Minibinder design against Gp40

Gp40 target sequence: MPLLSHYAVTTGLADTAHIIHHTGGTLRTATDIASRINTLNPDIDLDHQINQLLSIETDLYNIYKTINTILQEQA

Starting binder sequence: SEELLEEAKEKYKKAVKLTGSPKLEELAKRLDETDDPAEVAKEIIAESIKLLKKYGAKAQAKIILAGIDPNSPNYPKAKAQIEKLRKIINQ

The two are predicted to dock like this:
Amino acid sequence: MPLLSHYAVTTGLADTAHIIHHTGGTLRTATDIASRINTLNPDIDLDHQINQLLSIETDLYNIYKTINTILQEQA
Amino acid sequence: SEELLEEAKEKYKKAVKLTGSPKLEELAKRLDETDDPAEVAKEIIAESIKLLKKYGAKAQAKIILAGIDPNSPNYPKAKAQIEKLRKIINQ
């Protein structure tokens, strides 16, 4: 029978926040490349892809903040 | 300028090594070698979204909602954010 403890919940939330932060960082580097290519060659249309990534990055950041708020409240 | 693009490429290469994704590392090399950087950038974007779906599933497996007090004001926040993450992963 699995037992859930304060330590197990806190560790799981912290690991989730870390993964979200790292994944968000990788997406931001891809967005930055696409934005710089758009600047260098205005005939290239990467706007849809950039807007998709920015939306996802915003959602990931908000999830990251909420997890960290929960962690601070449970500490 | 081309200097800003080179900076972005270097940041991408560093971030991608941490992912352990062979496909994203291959695309980093192609970005340096290609005559069509926009097409490689589209592939990088598509693969980065696939990586999000993979990491999001792994992150979701580590979330332990059953361990949060359901009467805590944090429970609805955690539940809402986990459901939002699940939508990103599964859609």

The site is a largely helical surface of Gp40, and the 91-residue binder starts out meeting it mainly with helices 1 and 3. Helix 1 lies along target T29, I33, R36, I37 and L40, while helix 3 runs past target I44, L46, L53 and L60. Helix 4 reaches target D59, I63 and I70. All structures and outcomes here are computed, not measured. Each trial is compared with the parent, the best design up to that point. Residues belong to the binder unless marked as the target's.

Trial 1. With A78->F applied, predicted binding to the target is reduced. A78, on helix 4, only grazes target I70. A phenyl ring could in principle cover more of that isoleucine, but the variant has no reliable placement on the target, so crowding is only a possible explanation. The starting design remains the parent.

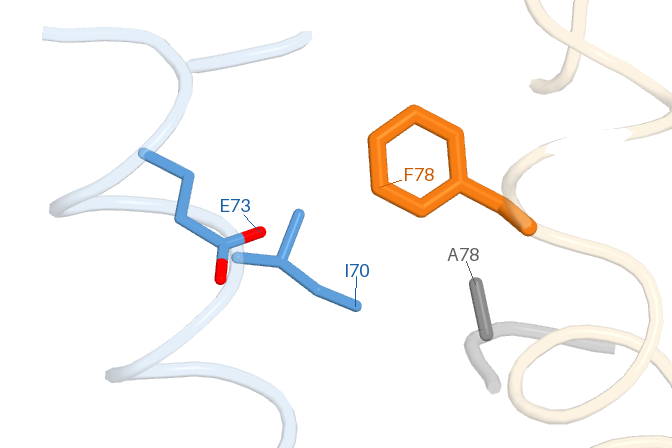
A78->F laid onto the parent's pose near target I70 and E73, with the old side chain gray, the new one orange and target residues blue. In every panel, a dashed line is a polar contact in that particular model; the text goes by what most predictions agree on, which may be fewer bonds.

Trial 2. Under L31->T and K84->M, modelled binding is worse. In the parent, L31 on helix 2 rests against target I33, and K84 on helix 4 forms a salt bridge with target D59. Threonine offers less hydrophobic surface and methionine has no charge. Either change could matter, and the variant's pose is too uncertain to separate them.

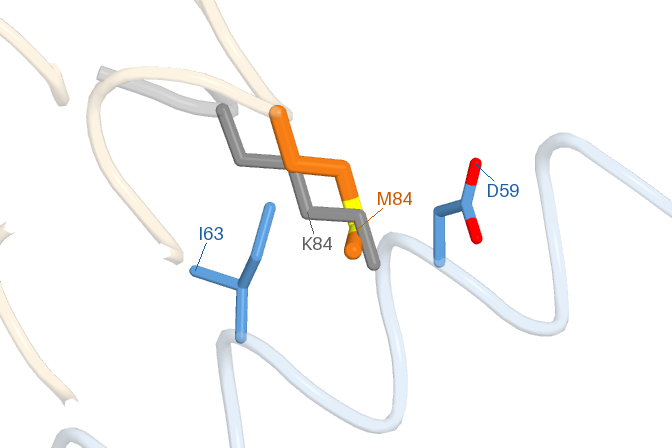
K84->M beside target D59 and I63.

Trial 3. The pair A8->V and K77->H gives a binder predicted to be looser than the parent. A8 sits on helix 1 against target D32 and I33, while K77 on helix 4 just brushes target T66. Valine is bulkier than alanine and less suited to a helix, which may be a problem in such close quarters. However, the model cannot place this variant with confidence, and neither substitution is tested alone.

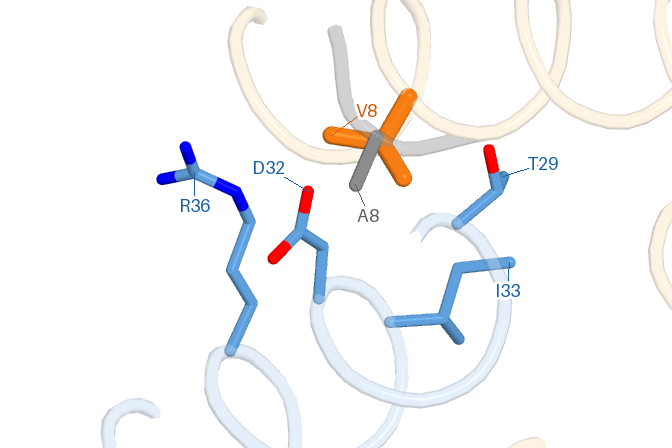
A8->V among target T29, D32, I33 and R36.

Trial 4. In the L4->Y variant, predicted recognition of the target is poorer. L4, near the start of helix 1, lies against target R36. Tyrosine can stack on arginine, but no dependable complex emerges here, suggesting that the smaller aliphatic side chain fits better.

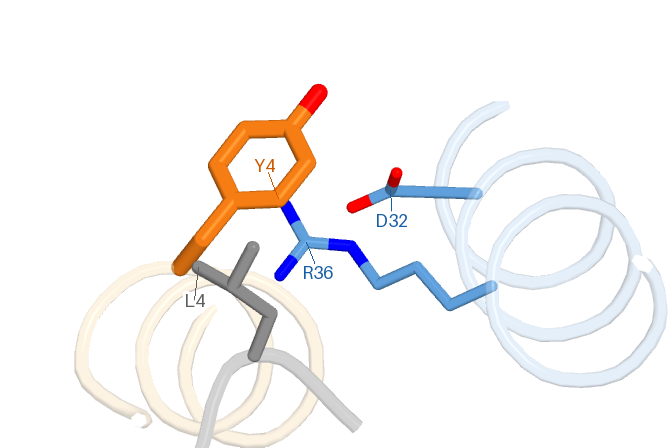
L4->Y next to target D32 and R36.

Trial 5. With G67->S and K84->A applied, binding is expected to weaken. G67, on helix 3, makes only a glancing contact with target V9, and serine adds a polar side chain there. Alanine at 84 cannot keep the salt bridge to target D59. The binding mode becomes uncertain, and this trial alone cannot apportion the loss.

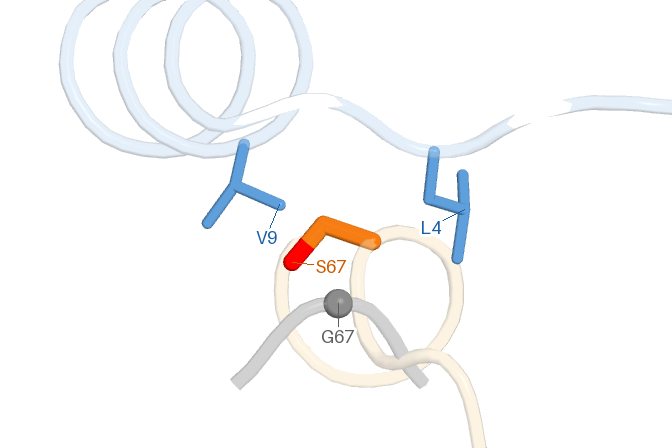
G67->S laid onto the parent's pose near target L4 and V9.

Trial 6. Under K84->A alone, predicted binding is worse, again without a trustworthy pose. Losing the lysine is therefore enough to hurt this parent, probably because it removes the charge pairing with target D59. That could also account for trials 2 and 5, leaving the effects of L31->T and G67->S unknown.

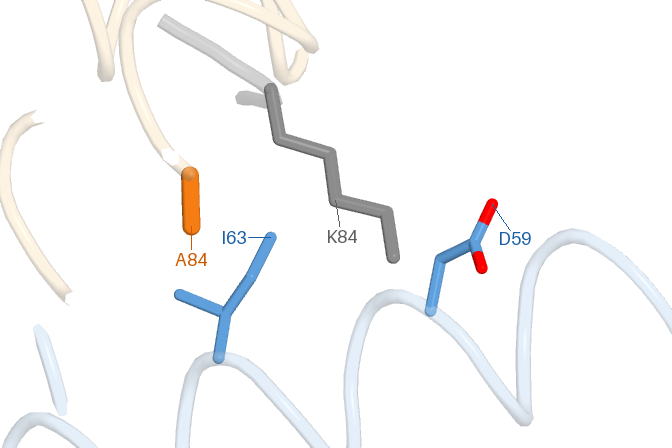
K84->A laid onto the parent's pose near target D59 and I63.

Trial 7. Combining K11->R with I64->F yields a looser binder than the parent in the prediction. K11, on helix 1, lightly touches target T29, and I64, on helix 3, has no persistent contact with the target. The first change keeps the charge and the second adds aromatic bulk. The variant does not settle into a credible pose, and the contacts do not explain why.

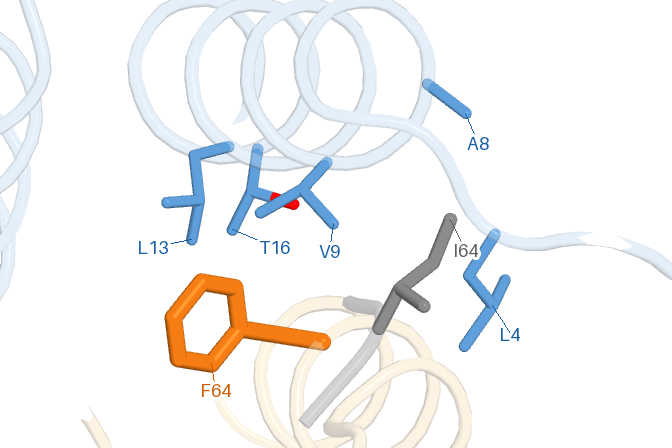
I64->F laid onto the parent's pose near target L4, V9, L13 and T16.

Trial 8. In the variant with A78->G and L85->A, modelled recognition is poorer. Both positions are on helix 4, with A78 grazing target I70 and L85 grazing target I63. Trimming them removes hydrophobic surface, and glycine tends to destabilize a helix. Either might explain why the complex can no longer be modelled reliably.

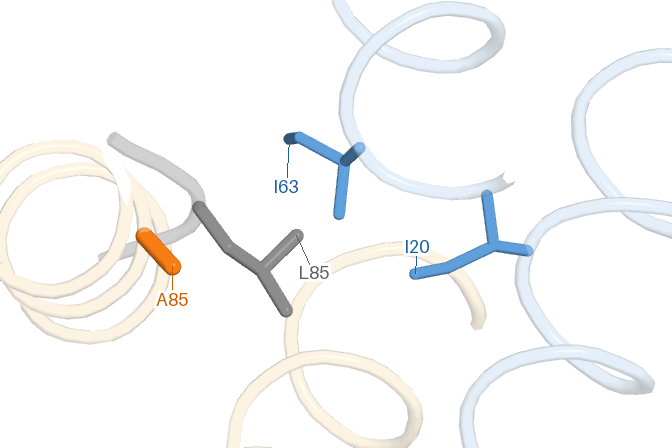
L85->A laid onto the parent's pose near target I20 and I63.

Trial 9. With A78->Y and Q81->Y applied, predicted binding is reduced. These substitutions put large rings on helix 4, where A78 skims target I70 and Q81 leans on target I63. The new contacts cannot be read with confidence. Every variant replacing A78, with a larger or a smaller residue, has now lost, though only phenylalanine is tested alone.

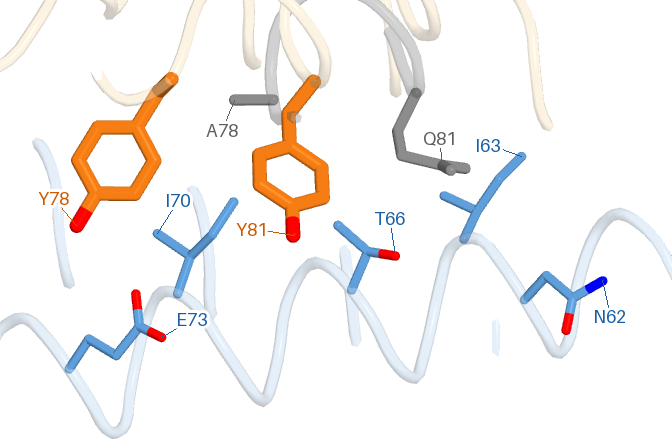
Q81->Y and A78->Y laid onto the parent's pose near target I63, T66 and I70.

Trial 10. Under I68->R, computed binding is worse. I68 lies in the loop after helix 3 and makes no lasting contact with the target, yet the arginine variant has no convincing placement. No lost contact explains this, although replacing a hydrophobic residue with a charged one might disturb the binder's own packing.

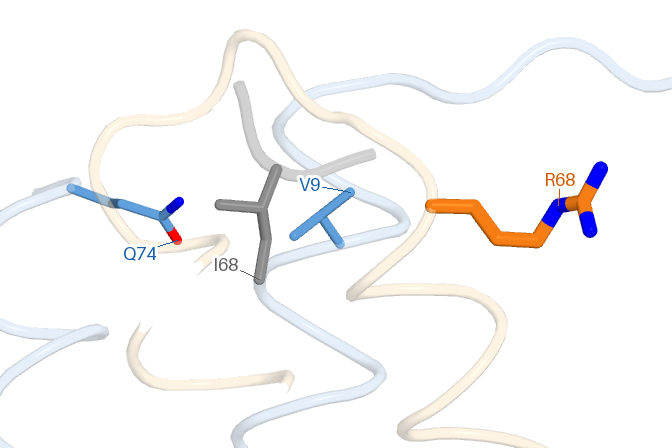
I68->R laid onto the parent's pose near target V9 and Q74.

Trial 11. The pair A38->T and G56->A, both on helix 3, gives a binder predicted to be tighter than the parent. T38 keeps the alanine's contact with target I44, and A56 lightly touches target L60, where glycine had no steady partner. On helix 1, Y12 and A15 now meet target T26, with A15 adding a backbone hydrogen bond, while Q81 on helix 4 leaves target I63. Alanine may steady helix 3, but the credit cannot be divided. Both substitutions are carried forward in the new parent.

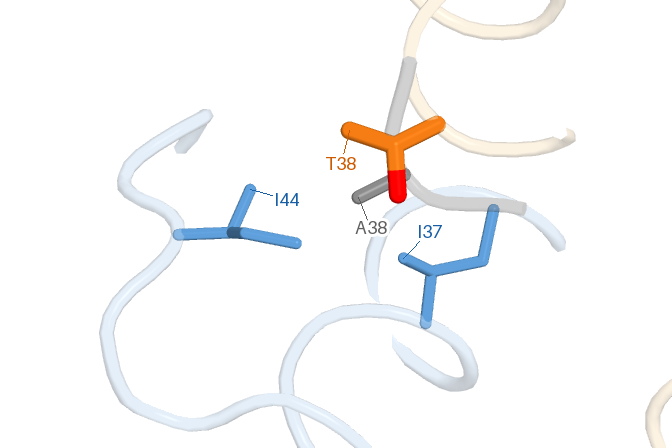
A38->T beside target I37 and I44.

Trial 12. In the variant with L4->N and K42->I, predicted recognition is much poorer. In the parent, L4 lies on target R36, and K42 on helix 3 lies on target L46. Asparagine shortens the first side chain and makes it polar, while isoleucine replaces a long, flexible one with a branched one. With no reliable pose, neither can be singled out, though the result is consistent with the preference for leucine in trial 4.

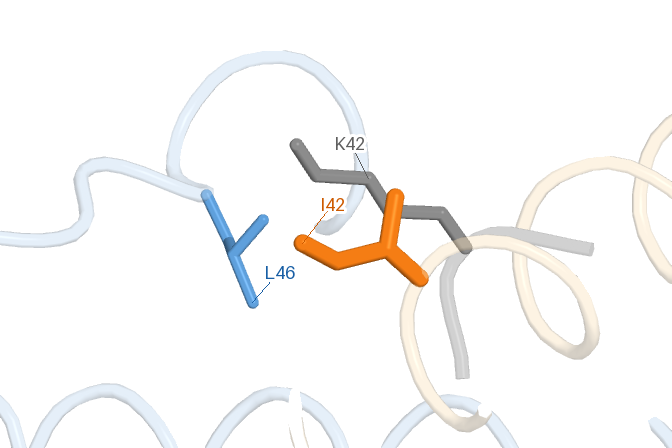
K42->I beside target L46.

Trial 13. With L52->N and K62->L applied, modelled binding is greatly enhanced. Both sit on helix 3. L52 rests against target T23, L27, I56 and L60. N52 keeps these contacts except target I56, and adds hydrogen bonds to target T23 and T26 and to the backbone of target T23 and G24. An amide plausibly suits this spot because it can satisfy polar groups that leucine only covers. L62 keeps the lysine's contact with target G12 and also reaches target L13, a natural hydrophobic partner.
Elsewhere, Y12 gains target A30, T19 gains target T23 and K53 gains target I56. The A15 hydrogen bond is lost, as are the contacts of I44 with target A30 and A66 with target V9. The gain belongs to the pair, and both enter the parent.

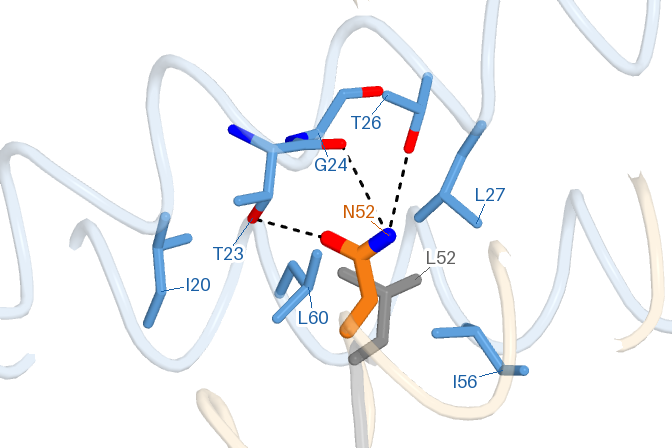
L52->N among target T23, G24, T26, L27, I56 and L60.

Trial 14. Under L4->Y and N52->L, predicted binding is far worse, and the pose becomes unreliable. Restoring leucine removes the amide that bonds to target T23, G24 and T26, while tyrosine alters the contact with target R36. The result fits an important role for N52 but does not establish it, since L4->Y is already harmful alone in trial 4.

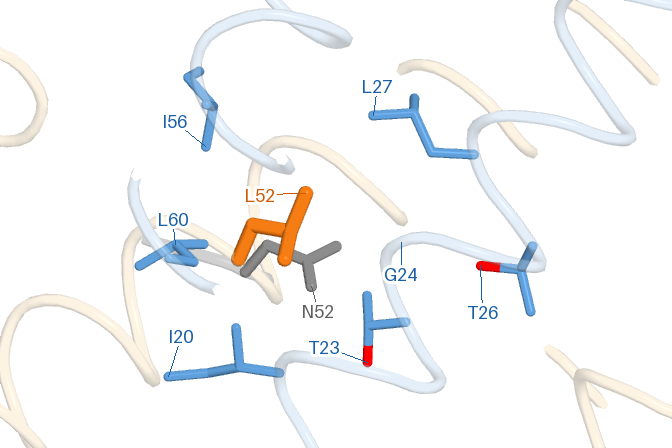
N52->L among target T23, G24, T26, L27, I56 and L60.

Trial 15. Combining L24->Y with L65->R gives a binder expected to be much looser than the parent. On helix 2, Y24 grazes target T23 as well as target T26, which the leucine already brushes. On helix 3, R65 gives up the leucine's contacts with target M1 and V9 and lies against target L4, placing a charge in hydrophobic surroundings. Binder L4 gains a backbone hydrogen bond with target R36, and N52 and N74 pick up target I56 and I70. However, L5, Y12 and A15 lose target R36, A30 and G25, respectively. The arginine is a plausible cause but is not isolated.

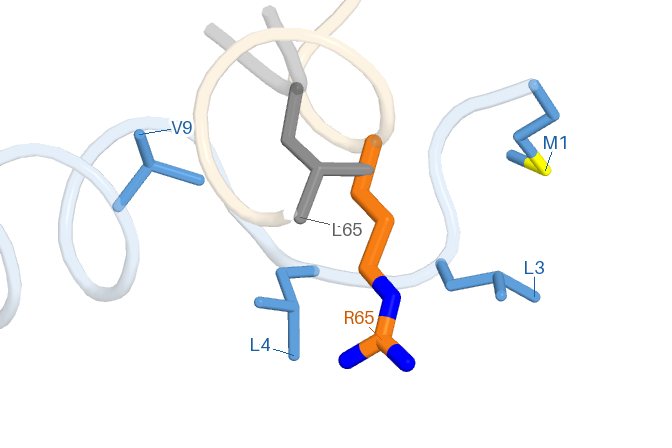
L65->R near target M1, L3, L4 and V9.

Trial 16. In the Y12->T variant, computed recognition is much poorer. The tyrosine on helix 1 spans target T26, T29, A30 and I33, whereas threonine holds no steady contact. The binder shifts: L5 comes away from target I33, R36 and L40, while Q81 and L85 on helix 4 move onto target I63, with Q81 also reaching target T66. Since this is a single substitution, it suggests that the large ring anchors helix 1.

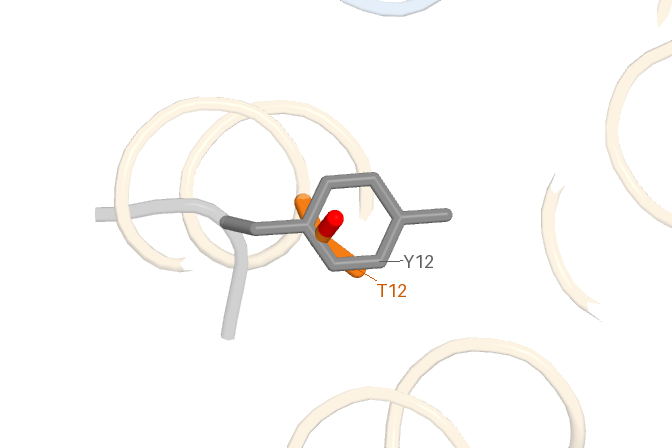
Y12->T, with the old binder laid onto the new pose and no target residue close enough to be drawn.

Trial 17. With E2->K and L31->D applied, predicted binding is reduced. At the start of helix 1, K2 only skims target L40, where glutamate makes fuller contact. On helix 2, D31 loses the leucine's hold on target I33, a poor partner for a carboxylate. K9 picks up target I33, but Y12, L18 and L51 lose target A30, H22 and T23, respectively. Either substitution may contribute.

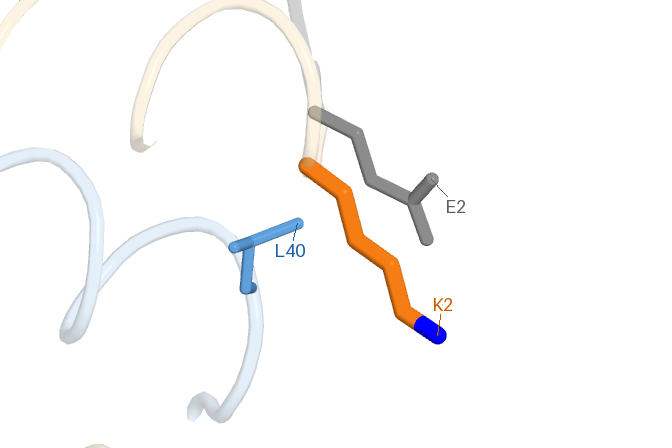
E2->K beside target L40.

Trial 18. Under L18->I and I63->Q, modelled binding is far worse. L18 on helix 1 touches target H22, while binder I63 on helix 3 now nestles against target T66, I67 and I70. Putting polar glutamine on that mostly hydrophobic patch looks like the more disruptive change, but the variant cannot be placed reliably and the two are not separated.

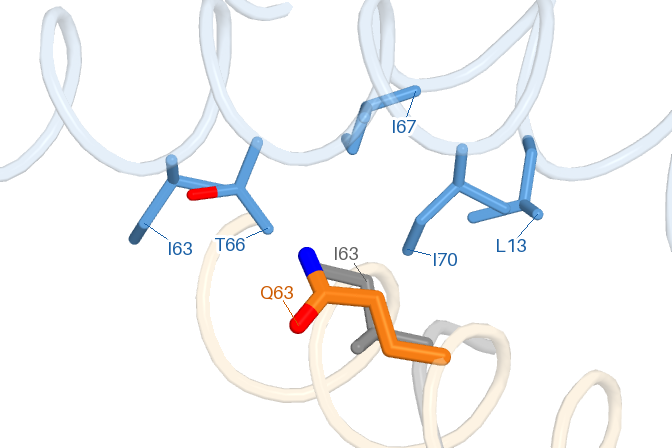
I63->Q near target L13, I63, T66, I67 and I70.

Trial 19. The single substitution S48->T gives a binder predicted to be tighter than the parent. On helix 3, serine only brushes target T26 and L27, while threonine sits firmly against both. Its extra methyl group probably fills a small gap while retaining the hydroxyl. K11 also gains target T29, although L51 loses target T23 and N52 loses its hydrogen bond to the backbone of target G24. The substitution is kept.

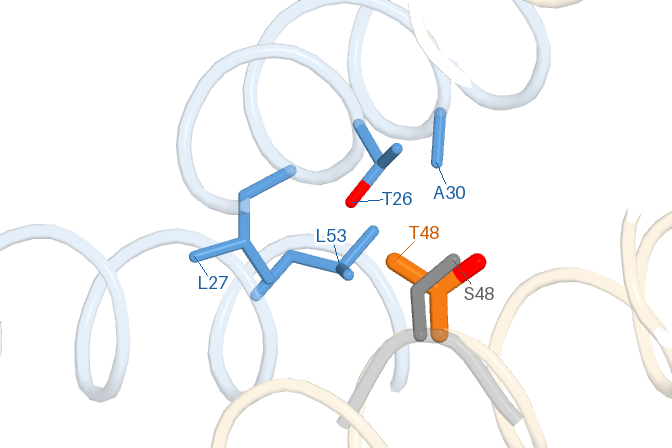
S48->T among target T26, L27, A30 and L53.

The best design is the trial 19 variant, which carries A38->T, S48->T, L52->N, G56->A and K62->L, all on helix 3. It has a confidently modelled interface and is predicted to bind far better than the starting design.

Final binder sequence: SEELLEEAKEKYKKAVKLTGSPKLEELAKRLDETDDPTEVAKEIIAETIKLNKKYAAKAQALIILAGIDPNSPNYPKAKAQIEKLRKIINQ

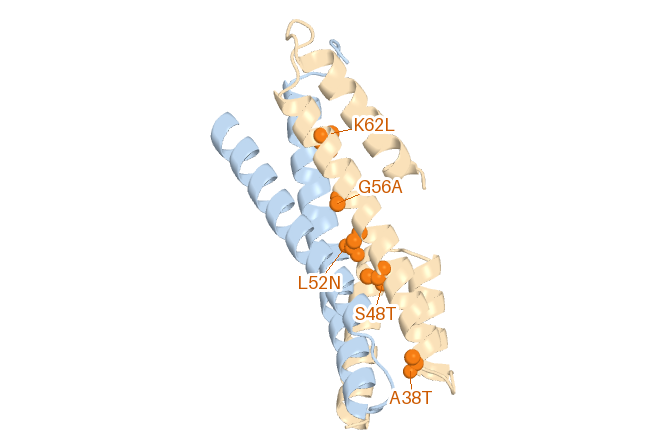
The final complex, with the target pale blue, the binder pale orange and the side chains that differ from the start shown as orange spheres.

The predictions favor a binder that grips Gp40 with helices 1 and 3. Helix 1 needs a large side chain such as Y12 across target T26, T29, A30 and I33, with leucines at 4 and 5 near target R36 and alanine at 8. On helix 3, the favored design has threonine at 48 against target T26 and L27, and asparagine at 52 hydrogen bonding to target T23 and T26. Hydrophobic residues surround this polar centre: I45 and I49 on target L53, L62 on target L13, I63 on target I67 and I70, and L65 on target M1. The evidence is most direct for Y12, T48 and L4, which are tested singly, whereas N52 and L62 improve the prediction as a pair.

The predictions argue against shrinking Y12, putting aromatic rings at 4 or 78, and placing arginine at 68. Polar or charged replacements at 31, 63 and 65 also fare poorly, though always alongside another change. K84 is worth keeping where it pairs with target D59, as in the starting design, but that salt bridge is not among the final contacts.